Student: What are we starting from?

Tutor: A 67-residue helical minibinder against 3-hydroxyacyl-CoA dehydrogenase from Microbacteriaceae.

Target: MRSERPAPFSLRPDPEPLLINLARGYLETMAGAREPEQLARWLSDGAYRRLLKRVVLASRARAVTKRAAVMPTIIVDRVIVTEPNEGVIEAVVILHSRVRTRAVAVRLEGRGDRWRASAINVM

Starting binder: MEELLEELYGLDSEDFEEFVRSMSKEKALELAEEIKKRYPDPDEREDALAALLIMYRISEAHREAQQ

A model of the two together, with the target as the first chain:
């Protein structure tokens, strides 16, 4: 019975496409292949500031090892979604790269008729 | 005895989903300790620990729904 939310005439769109795009975009920004500003409108101010800090650190790590930024090959496999409270989504996006399986955890919070990520983190 | 992070990274997506849905508190604590050892950079470590917390909360939500 609670396996699916009521859909019609919701103020906010289905969150799954956004979750997939954010998870892919997050990994691409960490790899230096995407500008973090491309994600900014979908992130809370706090989540965006933390992303920028992580991007700087990742860029410094690549410089230490003299590696160039490379667009990663990412295949999105599965999205696990839960709605702990109305207007709050917590999810894990499972993705594959050439190296290993990655999991990106995202928390979305409703803001008017849109979702914004208040947390986006990788394991 | 095996490191949980390496086991987890070897799972296919169905097994990974089941792991997330059924993560015990004990497994979460073990993963947290391994993350602390594996991620010496504080920002990467915090990132991984925050992701783990969300995964654990998902497992709690699934347990509650099954009652």
């Amino acid at each position: 019975m609670r396996s699916e939310r009521p859909a019609p005439f919701s103020l906010r769109p289905d969150p799954e496409p956004l979750l997939i795009n954010l998870a892919r975009g997050y990994l691409e920004t960490m790899a230096g292949a995407r500008e973090p500003e491309q994600l900014a409108r979908w992130l809370s101010d706090g989540a965006y500031r933390r992303l920028l800090k992580r991007v700087v650190l990742a860029s410094r790590a690549r410089a230490v090892t003299k590696r160039a930024a490379v667009m990663p090959t990412i295949i999105v496999d599965r999205v696990i979604v839960t709605e702990p409270n109305e207007g709050v989504i917590e999810a894990v996006v499972i993705l594959h790269s050439r190296v290993r399986t990655r999991a990106v955890a995202v928390r979305l919070e409703g803001r008017g008729d849109r979702w914004r990520a208040s947390a986006i983190n990788v394991m | 005895m095996e490191e949980l992070l390496e086991e987890l990274y070897g799972l296919d997506s169905e097994d990974f989903e089941e792991f997330v849905r059924s993560m015990s508190k004990e497994k979460a604590l073990e993963l947290a300790e391994e993350i602390k050892k594996r991620y010496p950079d504080p920002d990467e470590r915090e990132d991984a620990l925050a992701a783990l917390l969300i995964m654990y909360r998902i497992s709690e939500a699934h347990r509650e729904a099954q009652q």

Binder helices 2 and 4 lie across the target's strands, with helix 4 also reaching the helices bearing target Y26 and R54. All structures and binding changes here are computed, not measured.

Student: Binder S13, in helix 2, hydrogen-bonds to target D77, while loop residue D41 has no steady contact. Do S13W and D41P weaken or strengthen binding?

Tutor: They weaken it greatly in the prediction, leaving no reliable pose. Tryptophan may not fit the serine's place, though proline could also distort the loop.

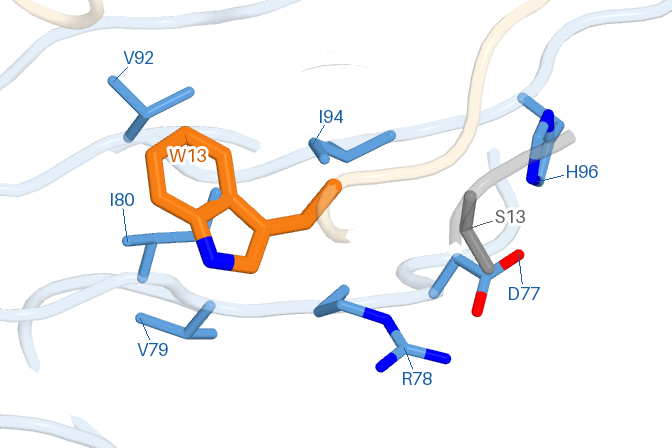
S13W overlaid on the earlier pose near target D77 and H96, with old side chains gray, new ones orange and target residues blue. Only one of the repeated predictions is pictured each time, with dashes for its possible hydrogen bonds; the text follows the consensus of the predictions, so the two can differ.

Student: Is the S13D, F16Y, D47E, R57W variant a stronger binder? Besides S13's bond, F16 touches target I94, T101 and A103, D47 bonds to target Y26 and R54, and R57 pairs with target E90.

Tutor: No, it's predicted to be far weaker, and it sits differently. D13 pairs with target R60, Y16 moves to target L57, and W57 meets target R102. Repulsion between D13 and target D77 may contribute.

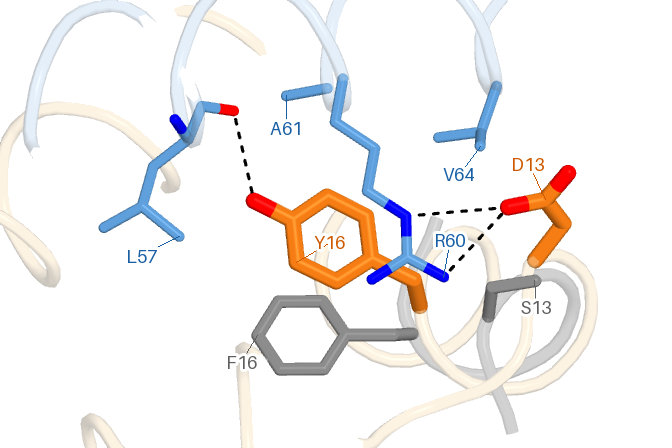
F16Y and S13D near target L57, R60 and V64, with the old binder overlaid on the new pose.

Student: Would E14R, F16Y, E17Q and Y39R hurt binding? E14 grazes target R78, E17 salt-bridges it, F16 lies against target I94, and Y39 skims target R100.

Tutor: Yes, they're predicted to hurt. Neither arginine finds a steady partner, Y16 leaves I94, and S13 loses its hydrogen bond. Q17 only hydrogen-bonds to R78, so lost charge pairing may matter.

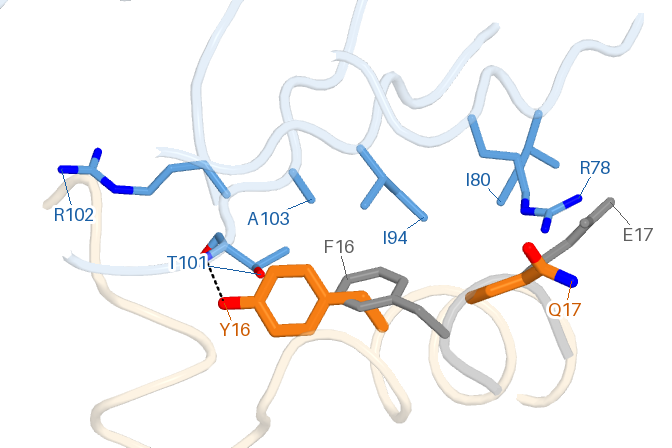
F16Y and E17Q near target R78, I94 and T101.

Student: What about E14D, D41F, D47I and A61N? D47 holds target Y26 and R54, E14 and A61 just brush target R78 and T82, and D41 has no steady partner.

Tutor: Modelled binding weakens sharply, with no dependable pose. Isoleucine cannot make D47's polar bonds, which is one plausible cause.

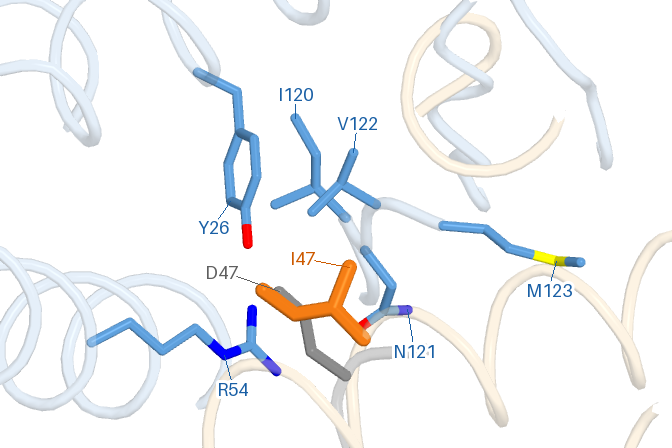
D47I overlaid on the earlier pose near target Y26 and R54.

Student: In helix 4, A50 touches target N121 and I54 touches target A105. Is the A50E, I54Y variant stronger?

Tutor: Yes, it's predicted to be stronger, and becomes the baseline. E50 stays against N121, while Y54 spans target E90, A105, R107 and A119. The broad ring probably covers more of the sheet, though the substitutions aren't separated.

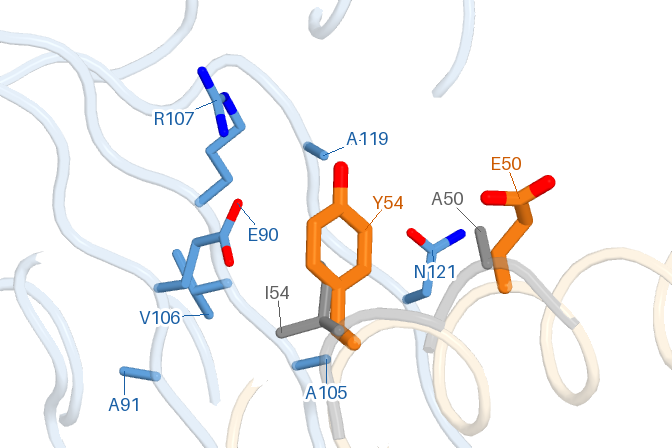
I54Y and A50E near target E90, A105, R107 and N121.

Student: E14 now rests on target R78. A48 touches target M123 and shares a backbone hydrogen bond with target V122. Would E14H and A48M hurt?

Tutor: No, likely no real effect in the model, so the baseline stays. H14 lets go of R78, and M48 still meets M123. E14's contact seems dispensable.

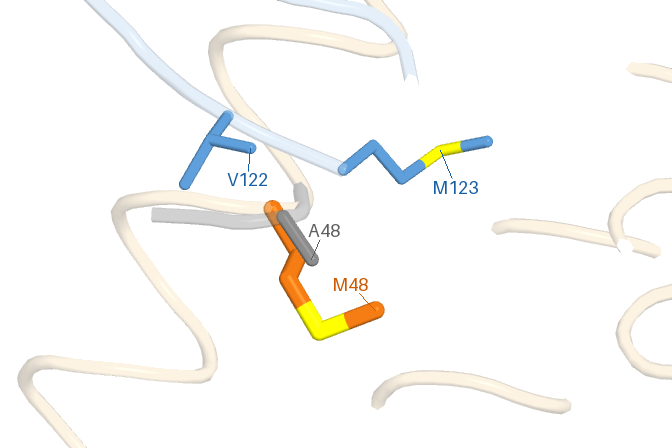
A48M beside target V122 and M123.

Student: Do S13L and E14L, replacing the contacts with target D77 and R78, weaken or strengthen binding?

Tutor: Predicted binding is much weaker, and no convincing pose emerges. Since position 14 tolerated histidine, suspicion falls on losing the serine's small hydrogen-bonding side chain.

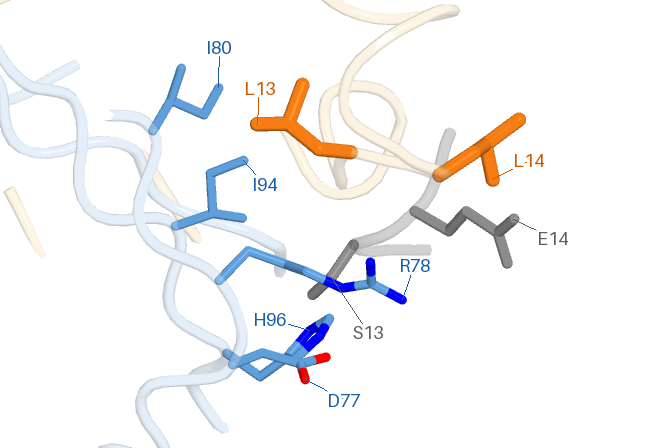
S13L and E14L overlaid on the earlier pose near target D77 and R78.

Student: Is the E14P, D47T variant stronger? E14 touches target R78, and D47 now bonds to target Y26, R54, N121 and the V122 backbone.

Tutor: No, it's expected to be far weaker, without a trustworthy pose. Threonine is polar but lacks the charge, and proline may disturb helix 2.

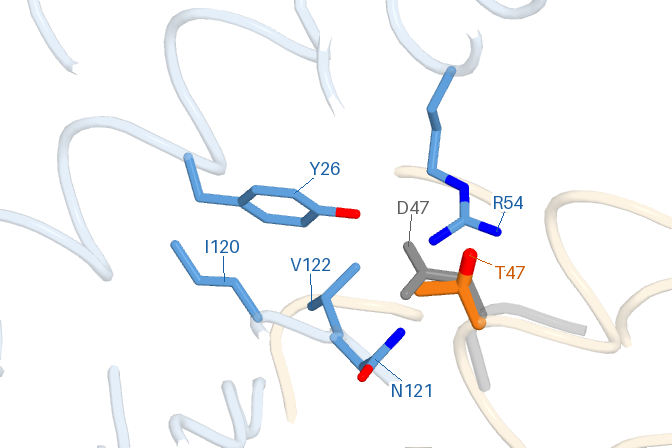
D47T overlaid on the earlier pose near target Y26, R54 and N121.

Student: Would E14K, E17V, E50Y and I58V hurt? E14 and E17 engage target R78, E50 touches target N121, and I58 sits on target T82, E90, A91 and V92.

Tutor: Yes, a large loss is predicted. Y50 keeps N121, and V58 trades T82 for target I80. K14 has no steady contact, and V17 touches R78 without a salt bridge. Removing both acids beside that arginine may be costly.

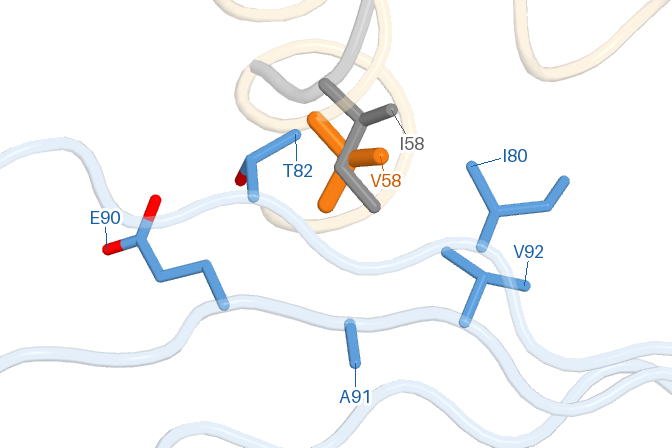
I58V near target I80, T82 and V92.

Student: Do E3T, L11M, D12N and I58V weaken or strengthen binding? E3 and D12 lack steady contacts, L11's backbone bonds to target T101, and I58 occupies the patch around target V92.

Tutor: They strengthen it in the prediction, and all four enter the baseline. M11 keeps the backbone bond, T3 and N12 remain free, V58 reaches target I80, and binder M55 gains V92. Those packing changes also appeared in the previous variant, so they don't explain the gain alone.

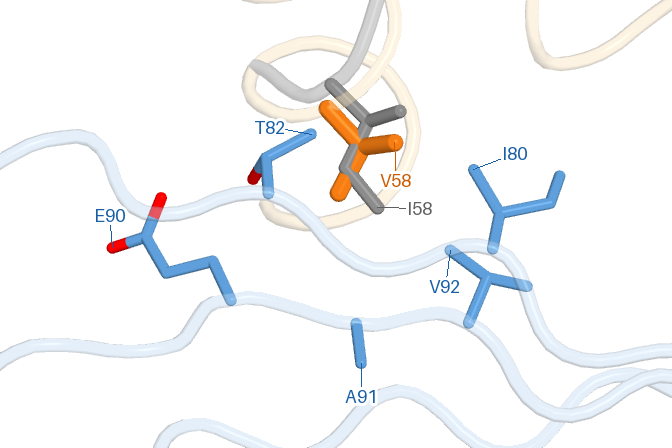
I58V near target I80, A91 and V92.

Student: Is the M11Q, S13Y, D47W, V58R variant stronger? M11's backbone holds target T101, S13 bonds to target D77 and H96, D47 has its polar network, and V58 lies on target I80 and V92.

Tutor: No, it's predicted to be far weaker, with no credible pose. Bulky rings replace two small polar residues and a charge enters a greasy patch; any of these could be responsible.

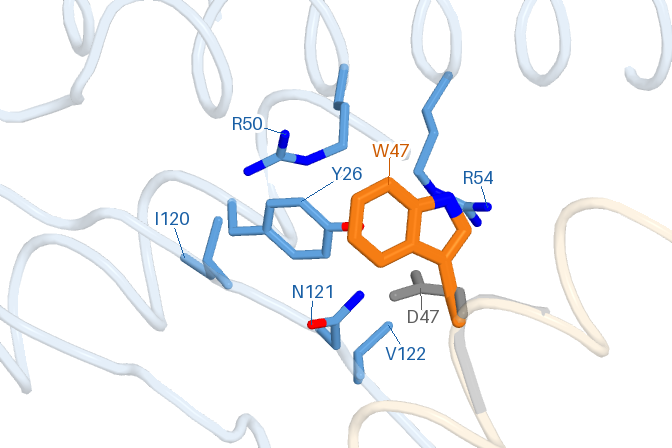
D47W overlaid on the earlier pose near target Y26, R54 and N121.

Student: Would F16L, R21K, D43V and S59G hurt? F16 covers target I94, T101 and A103, R21 touches target I80, D43 salt-bridges target R54 and touches target L57, and S59 has no steady contact.

Tutor: No, they should help, according to the prediction, and this becomes the baseline. L16 keeps only I94, K21 keeps I80, V43 rests on R54 and L57, and G59 stays free. Binder M55 gains A103, perhaps using room the phenylalanine vacated, but no single substitution can be credited.

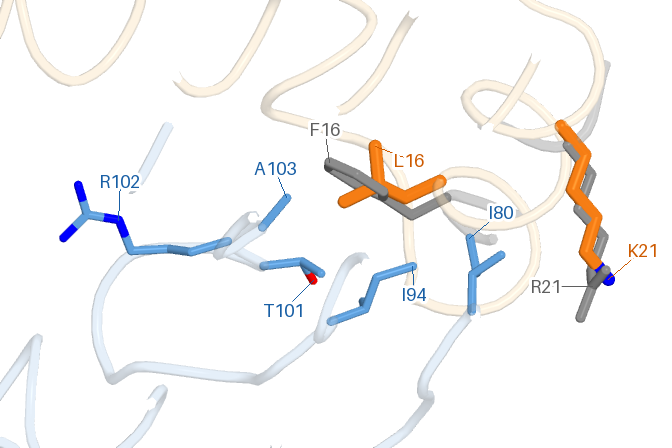
F16L and R21K near target I80, I94 and A103.

Student: L8, in helix 1, touches target M123, and D47 bonds to target Y26, R54, N121 and V122. Do L8E and D47I weaken or strengthen binding?

Tutor: They weaken modelled binding greatly. E8 loses M123, and I47 merely leans on R54. Nonpolar contact apparently can't replace the aspartate's network, though losing the leucine may count too.

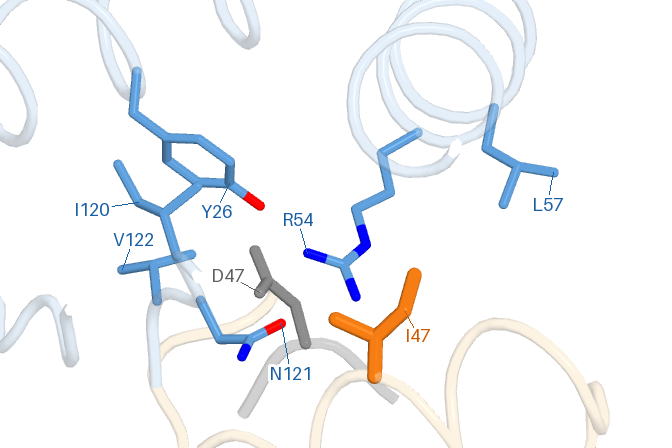
D47I near target Y26, R54 and N121.

Student: Is the L8F, Y9N, V20I, E50I variant stronger? Those binder residues touch target M123, R100, I80 and N121, respectively.

Tutor: No, it's predicted to bind about as well, so the baseline stands. Each keeps its partner, and N9 adds a hydrogen bond to R100. These positions seem fairly accommodating.

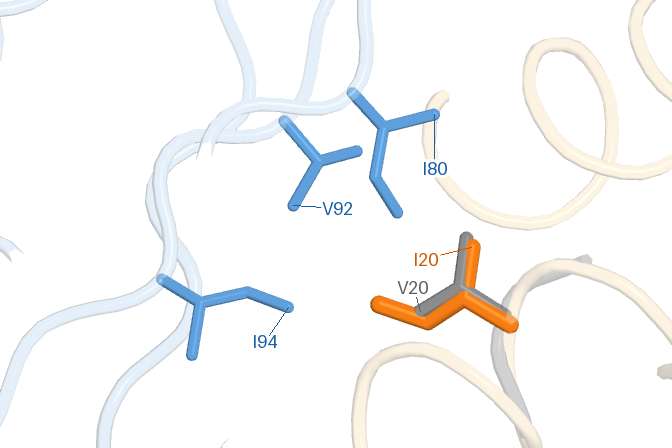
V20I near target I80, V92 and I94.

Student: Would E14W, D47W, E50Y and V58Q hurt? E14 touches target R78, D47 and E50 meet target N121, and V58 sits against target V92.

Tutor: Yes, badly, in the prediction, and the pose becomes uncertain. Tryptophan removes D47's charge again, while glutamine may suit the nonpolar patch poorly.

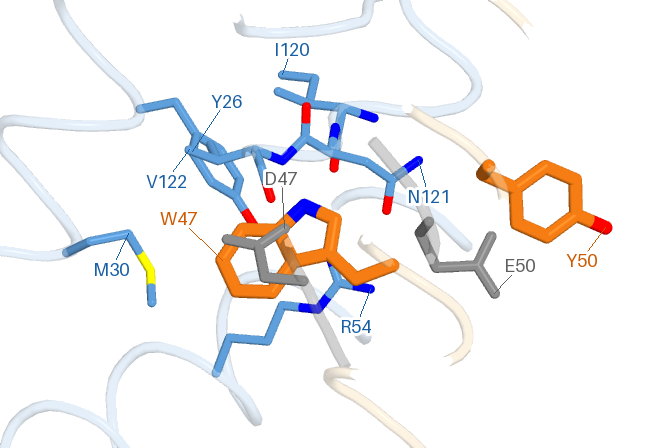
D47W and E50Y overlaid on the earlier pose near target Y26, R54 and N121.

Student: Do E14P, E17R, A51V and Y54I weaken or strengthen binding? E14 and E17 engage target R78, A51 nestles against target N121 through M123, and Y54 spreads around target A105.

Tutor: The prediction is far weaker. P14 loses contact, and R17 pairs with target D77 but sits near R78's like charge. V51 trades V122 for A105, I54 retains only A105, and binder hydrogen bonds to target Y26, D77 and T101 disappear. Repulsion and reduced coverage probably both contribute.

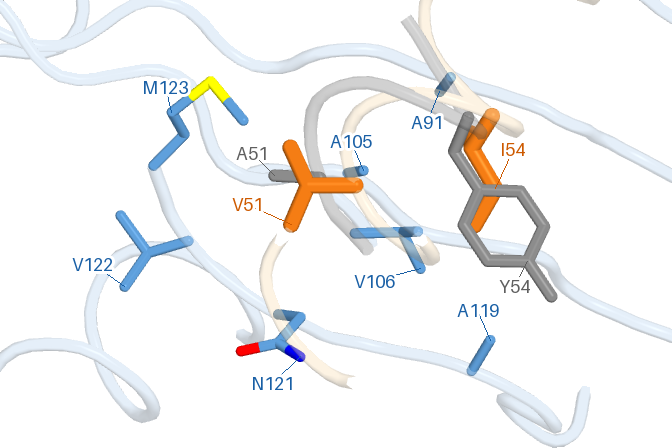
Y54I and A51V near target A105, A119 and N121.

Student: Is the L8I, Y9W, D47W, R57N variant stronger? L8 touches target M123, Y9 touches target R100, D47 has its network around target R54, and R57 pairs with target E90.

Tutor: No, predicted binding is much weaker. I8 loses M123, W9 keeps R100, W47 only rests on R54, and N57 scarcely reaches E90. Losing both salt bridges is a likely cause.

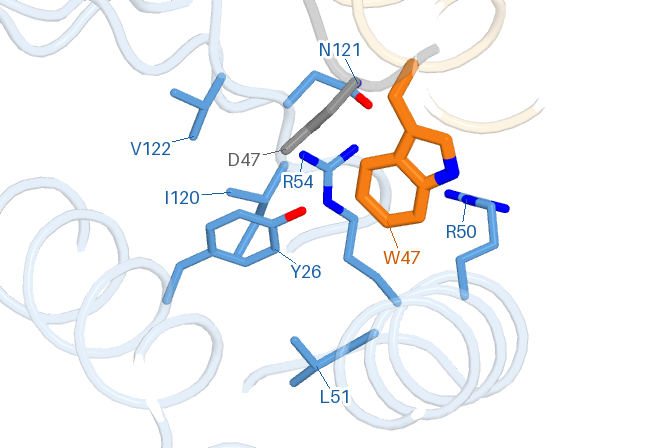
D47W near target Y26, R54 and N121.

Student: Which design comes out best?

Tutor: The one carrying A50E and I54Y, then E3T, L11M, D12N and I58V, then F16L, R21K, D43V and S59G. Its interface is confidently modelled, and its predicted binding is far better than the start's.

Final binder: METLLEELYGMNSEDLEEFVKSMSKEKALELAEEIKKRYPDPVEREDALEALLYMYRVGEAHREAQQ

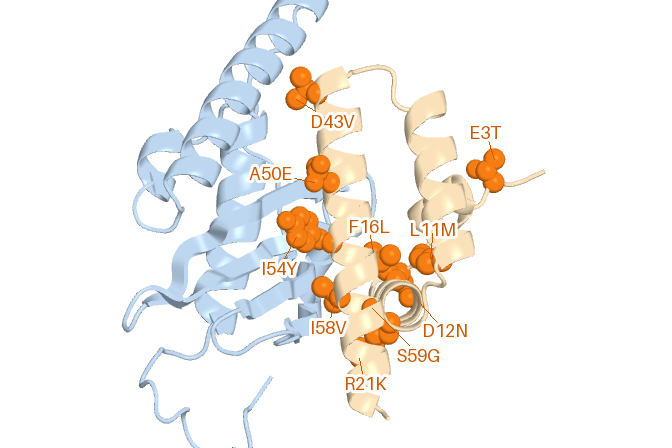
The final complex, with target pale blue, binder pale orange and changed side chains as orange spheres.

Student: So what does this target want?

Tutor: The predictions favor keeping three polar residues on the binder: D47 for target Y26, R54, N121 and V122; a small hydrogen-bonding S13 for target D77 and H96; and acidic E17 for target R78. Every variant replacing one fared worse, though always alongside other substitutions.

Between them, the predictions favor nonpolar packing on the target's sheet: binder L16 on I94, V20 and V58 on I80, M55 on V92 and A103, L8 and a small A51 on M123, and an aromatic Y54 across A105. Binder R57 adds a salt bridge to target E90, while positions 9, 14 and 50 allow some variety. Avoid bulky residues at 13 and 47, losing the acid at 17, and polar or charged side chains at 58.